# Substitutions in a nanobody against a DUF4262 domain-containing protein

The target is a DUF4262 domain-containing protein from Sphingomonadaceae: MRSMPVSALYTIGNARLGLPELLIIGNFAPPLMASVLNEVGRRMRQADQVPDRDIDIGGAFPIRPRLAGATSRSACTNQVGRFLGHEEYAVVQLLLPDPMGLYPGEAGCDPRYDVPRP

The binder starts as this nanobody, numbered sequentially along its chain: QVQLVESGGGLVQPGGSLRLSCAASGFTISDYIMGWYRQAPGKQRELVARFLSPDRTGYADSVKGRFTISGDNAKNTVYLQMNSLKPEDTAVYYCNADRSRYDDDGSGADYWGQGTQVTVSS

All the structures and effects we discuss are predictions from a structural model, plausible but untested by experiment.

Variant 1. What L52M+R101A does, in the model, is sharply reduce binding. The binder's L52, in CDR2, rests against target F61, while R101, in CDR3, has no lasting partner. With both replaced, the model cannot place the binder reliably, and we cannot say which substitution is responsible. The starting design remains our baseline.

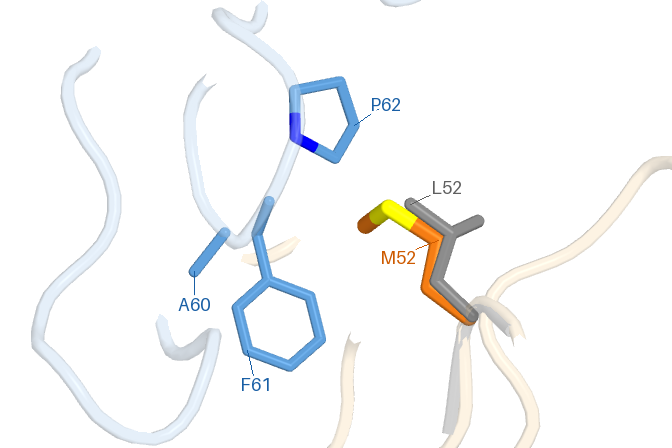
L52M overlaid on the baseline pose near target A60, F61 and P62, with the old side chain gray, the new one orange and target residues blue. Throughout, dashed lines are the polar contacts of just the one model drawn; only those that persist from model to model count as bonds in the text.

Variant 2. Under L52F+D104T, the predicted affinity moves upward. Where leucine reached only target F61, phenylalanine also meets D56 and P62, and the binder's S100 picks up packing and a backbone hydrogen bond with target D54. Position 104, in CDR3, makes no stable contact before or after. The broader ring is a plausible explanation, though the substitutions are not separated. This pair becomes the baseline.

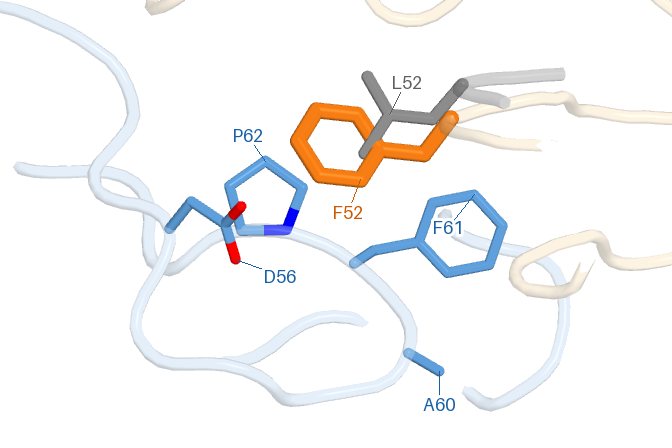
L52F beside target D56, A60, F61 and P62.

Variant 3. Our calculations indicate that S100V strongly disfavors complex formation. This CDR3 serine lies against target R53 and D54, with its backbone hydrogen-bonded to D54. Valine yields no dependable arrangement, perhaps because a branched, nonpolar side chain fits poorly in such close, polar surroundings. We keep serine.

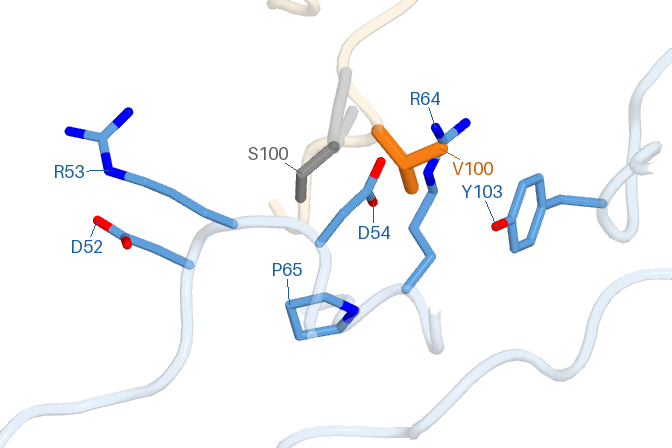
S100V overlaid on the baseline pose near target R53, D54 and R64.

Variant 4. F52V likely makes the binder much looser than the baseline. The binder's ring spans target D56, F61 and P62, and with valine the docking becomes uncertain. Valine is hydrophobic too, so we infer that reach and shape matter here. Phenylalanine stays.

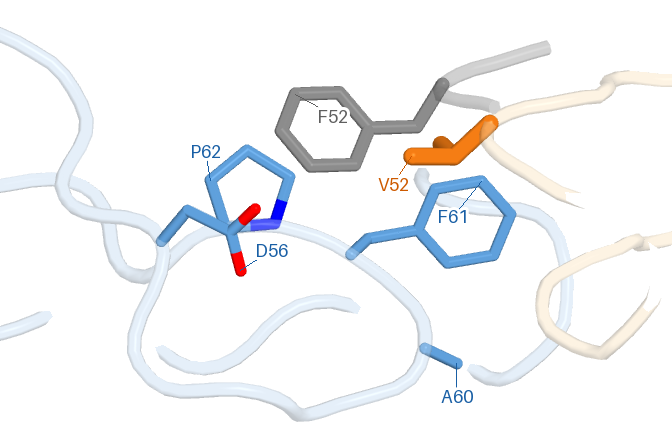
F52V beside target D56, A60, F61 and P62.

Variant 5. The likely effect of F52Y+D103N is that binding gets stronger. Tyrosine covers the same target residues, D56, F61 and P62, while adding a hydroxyl. In CDR3, position 103 trades a salt bridge with target R66 for a glancing approach to R66 and L67. These contacts do not explain the gain, but that salt bridge appears dispensable. Both substitutions enter the baseline.

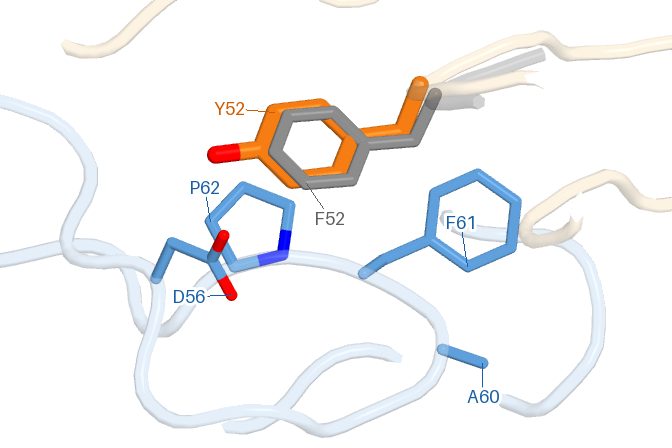
F52Y beside target D56, A60, F61 and P62.

Variant 6. What R56Y+D98L does, by our prediction, is greatly weaken binding. The binder's R56, in CDR2, forms a salt bridge with target D56, hydrogen-bonds to the G59 backbone and lies along G58 and A60. Its D98, in CDR3, pairs with target R64. Neither replacement can form a salt bridge, and no convincing complex emerges. Either loss could matter, and we take neither substitution forward.

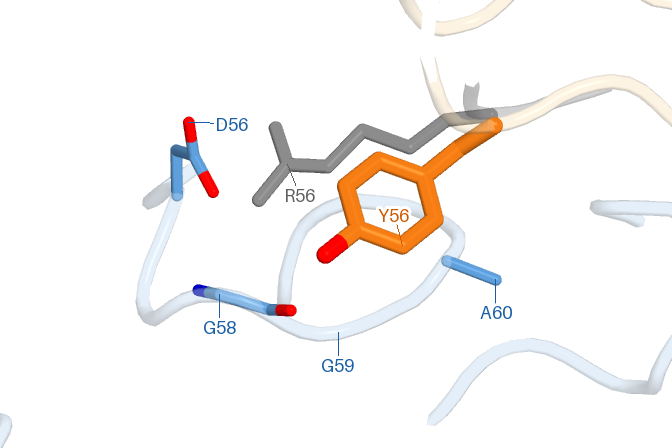
R56Y overlaid on the baseline pose near target D56, G58, G59 and A60.

Variant 7. Under R50N+S100K, the computed affinity falls steeply. The binder's R50, in CDR2, packs against target F61 and G101, hydrogen-bonds to the G101 backbone and forms a salt bridge with E106. Its S100 now sits against target R53 and R64 and hydrogen-bonds to the P65 backbone. The variant has no trustworthy placement. Asparagine may be too short, and lysine may be repelled by the target's arginines. The baseline stands.

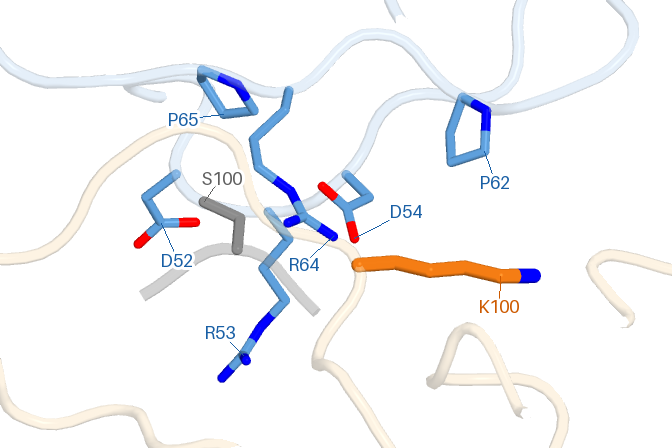
S100K overlaid on the baseline pose near target R53, D54, R64 and P65.

Variant 8. Our calculations indicate that G108N is roughly neutral toward complex formation. This CDR3 glycine only grazes target R64, and asparagine only grazes R64 and E106. Elsewhere, the binder's Y102 gives up target P65, R66 and L67 for R53, while its T104 gains a backbone hydrogen bond with L67. The gains and losses may cancel. We retain glycine.

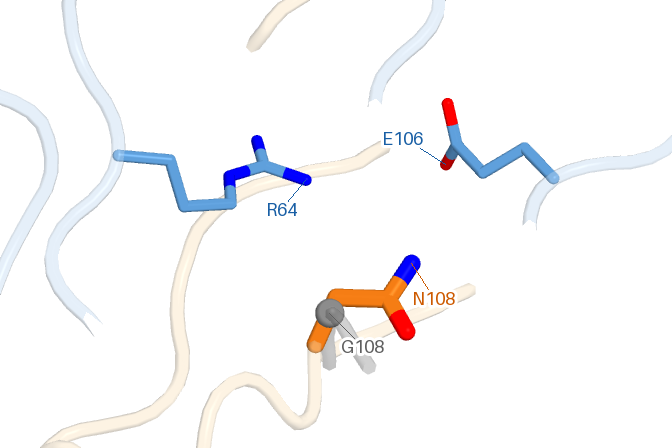
G108N beside target R64 and E106.

Variant 9. R50M+Y52F likely gives a far looser binder than the baseline. Methionine is long, but it cannot reproduce arginine's bonds to target G101 and E106, and the model finds no reliable fit. Since phenylalanine at 52 has already served against target D56, F61 and P62, suspicion falls mainly on R50M. We keep R50 and Y52.

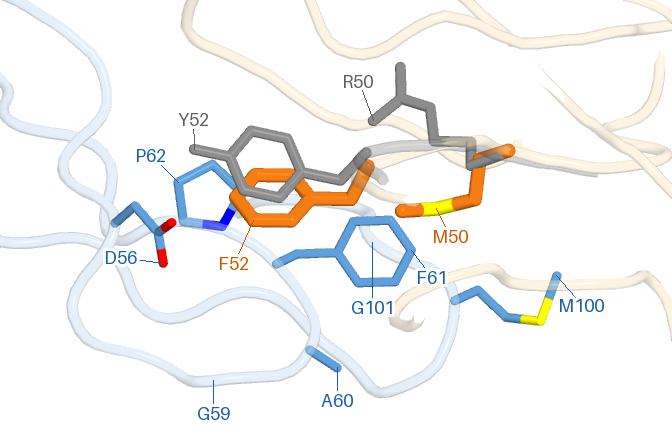
R50M+Y52F overlaid on the baseline pose near target D56, F61, P62 and G101.

Variant 10. The likely effect of F51R is that binding gets much weaker. The binder's F51, in CDR2, hardly reaches target F61, so direct contacts do not explain why the docking becomes unreliable. The ring may instead support the loop between the binder's R50 and Y52, a job poorly suited to a charged side chain. F51 stays.

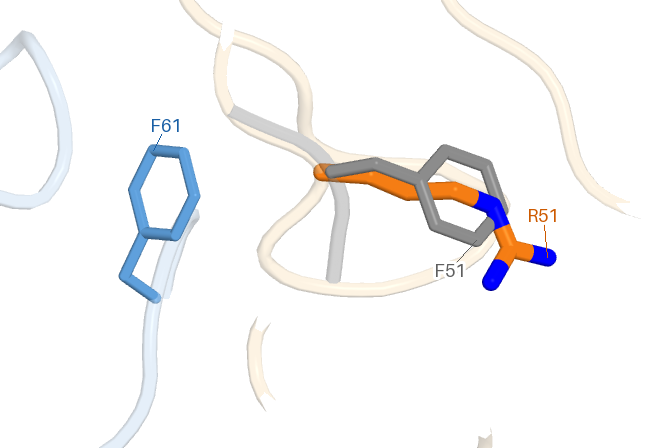
F51R overlaid on the baseline pose near target F61.

Variant 11. What R50V+Y59W does, computationally, is cut binding severely. Valine lacks the length and charge with which the binder's R50 reaches target G101 and E106. Tryptophan enlarges a CDR2 residue that only brushes target M100. The complex is no longer well defined, which fits a need for R50, although this position never changes alone. We discard the pair.

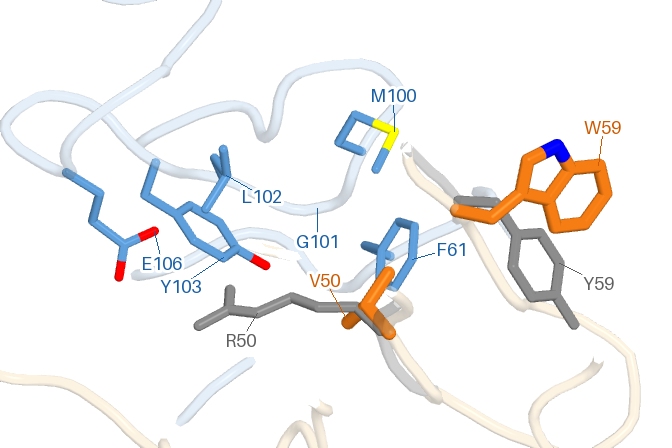
R50V+Y59W overlaid on the baseline pose near target F61, M100, G101 and E106.

Variant 12. Under I33V+G106F, the modelled affinity drops a long way. The binder's I33, in CDR1, nestles against target F61, P62 and Y103, while G106, in CDR3, skims R64, R66, L95 and R117. The model cannot settle on a complex. Valine may underfill the hydrophobic patch, or phenylalanine may crowd the loop. The baseline is unchanged.

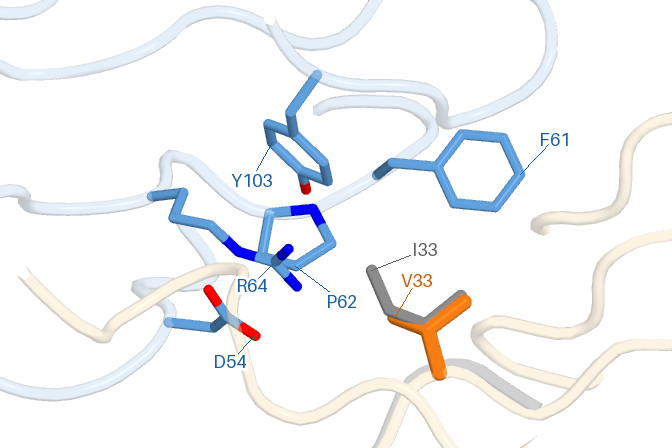
I33V overlaid on the baseline pose near target F61, P62 and Y103.

Variant 13. Our calculations indicate that D98E disfavors complex formation. Like aspartate, glutamate forms a salt bridge with target R64 while sitting near the negative charge of target E106. The contacts are the same, so they do not explain the decline, though the extra length may fit less comfortably. We stay with aspartate.

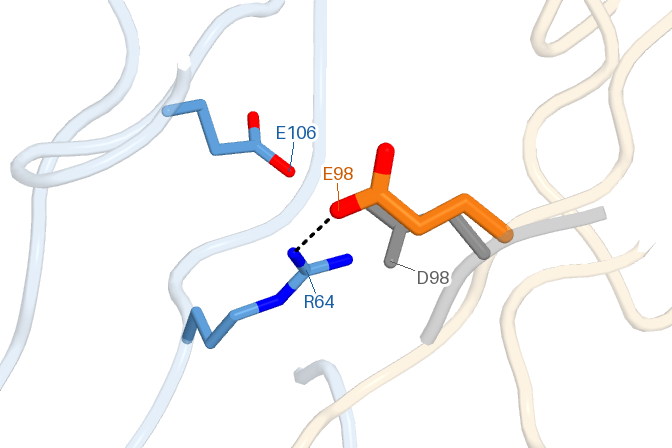
D98E beside target R64 and E106.

Variant 14. G58D likely leaves the binder far looser than the baseline. This CDR2 glycine sits at the very edge of contact with target F61, P99 and M100. With aspartate, no credible binding mode appears. There may be little room for a side chain, or the charge may be unwelcome beside these nonpolar residues. Glycine remains.

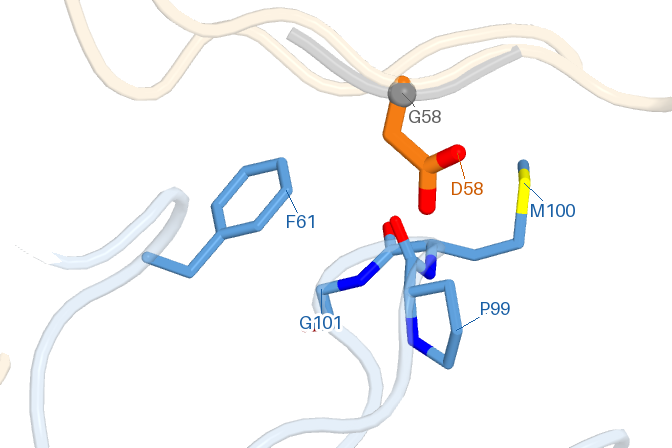
G58D overlaid on the baseline pose near target F61, P99 and M100.

Variant 15. The likely effect of Y52P+T104D is that binding weakens greatly. Proline removes the aromatic ring from target D56, F61 and P62 and constrains the binder's backbone. T104 by now makes a backbone hydrogen bond to target R66. The variant's position on the target is unresolved. Earlier designs dock with aspartate at 104, so proline is the likelier cause. Neither substitution is kept.

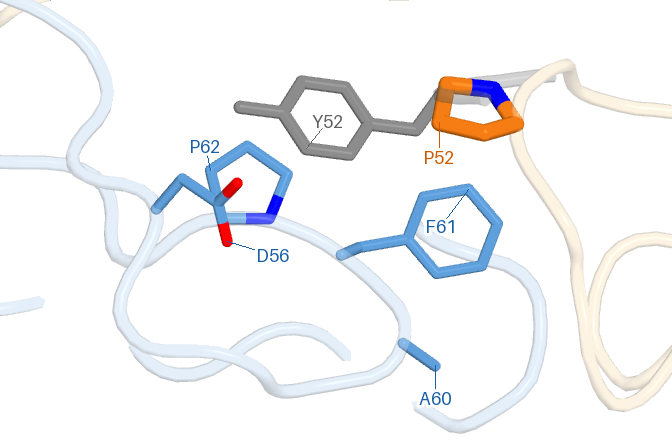
Y52P overlaid on the baseline pose near target D56, F61 and P62.

Variant 16. What G58S does, in our predictions, is reduce binding drastically. Even a small, neutral side chain facing target F61, P99 and M100 leaves the docking in doubt. Charge alone therefore cannot explain both results at 58. We infer that the binder needs glycine's lack of bulk or its backbone freedom, and we keep it.

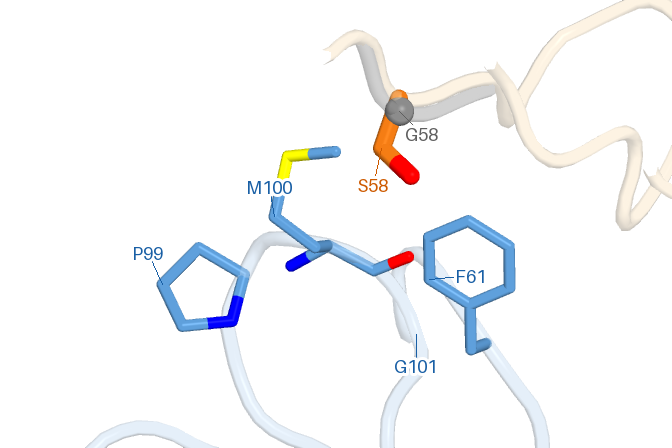
G58S overlaid on the baseline pose near target F61, P99 and M100.

Variant 17. Under R56N+S100Y, the expected affinity moves far downward. Asparagine cannot supply the binder's salt bridge to target D56, and tyrosine brings a large ring to where serine tucks against target R53 and R64. No dependable complex results. Both changes could contribute, and the baseline holds.

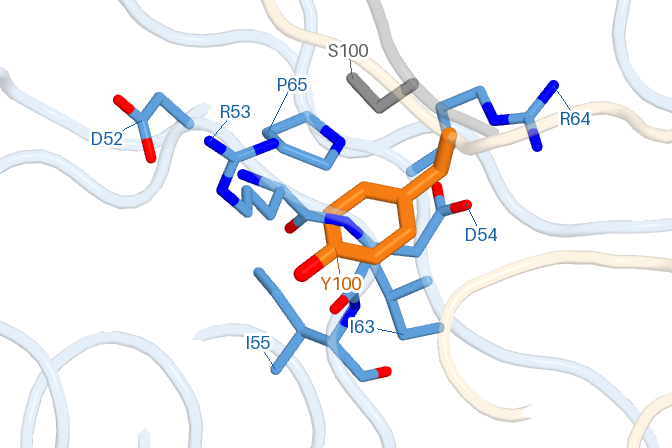
S100Y overlaid on the baseline pose near target R53, D54, R64 and P65.

Variant 18. Our calculations indicate that D98N favors complex formation. The salt bridge to target R64 becomes a hydrogen bond, and the like-charge encounter with target E106 disappears. The binder's R56 also loses its packing against target G58. Asparagine keeps aspartate's length and polarity, so relief of the repulsion plausibly outweighs the lost salt bridge. We adopt it.

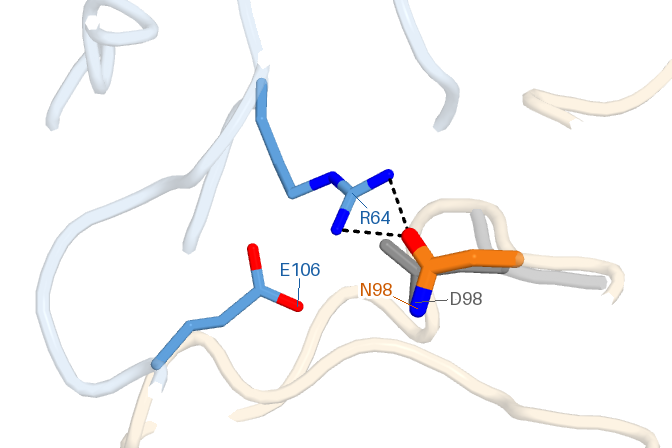
D98N beside target R64 and E106.

That gives us the best design overall, carrying L52Y+D98N+D103N+D104T. It is predicted to bind far better than the start, with a confidently modelled interface: QVQLVESGGGLVQPGGSLRLSCAASGFTISDYIMGWYRQAPGKQRELVARFYSPDRTGYADSVKGRFTISGDNAKNTVYLQMNSLKPEDTAVYYCNANRSRYNTDGSGADYWGQGTQVTVSS

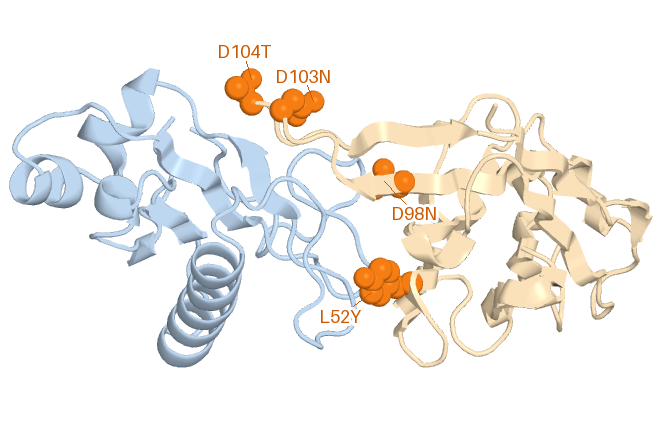
The whole final complex, with the target pale blue, the binder pale orange and side chains that differ from the start as orange spheres.

So what does this target want? The predictions favor hydrophobic cover for its F61 and P62, supplied by the binder's I33 and an aromatic ring at 52, tyrosine in the best design. They favor arginines at binder positions 50 and 56, facing target E106 and D56, although these are only ever replaced alongside other substitutions. In CDR3, they favor a small serine at 100 and a short, neutral, polar residue at 98, which can bond to target R64 without repelling E106.

The binder's framework L47 against target M100 and L102, and its Y102 against the patch around target V50, L67 and V92, also contribute contacts but are never varied. The backbones of binder T104 and D105 add hydrogen bonds to target R66 and R117.

The predictions argue against valine at 52 or 100, glutamate at 98, arginine at 51, and even a small side chain at 58. Those last two positions remind us that a residue can matter while making almost no contact with the target.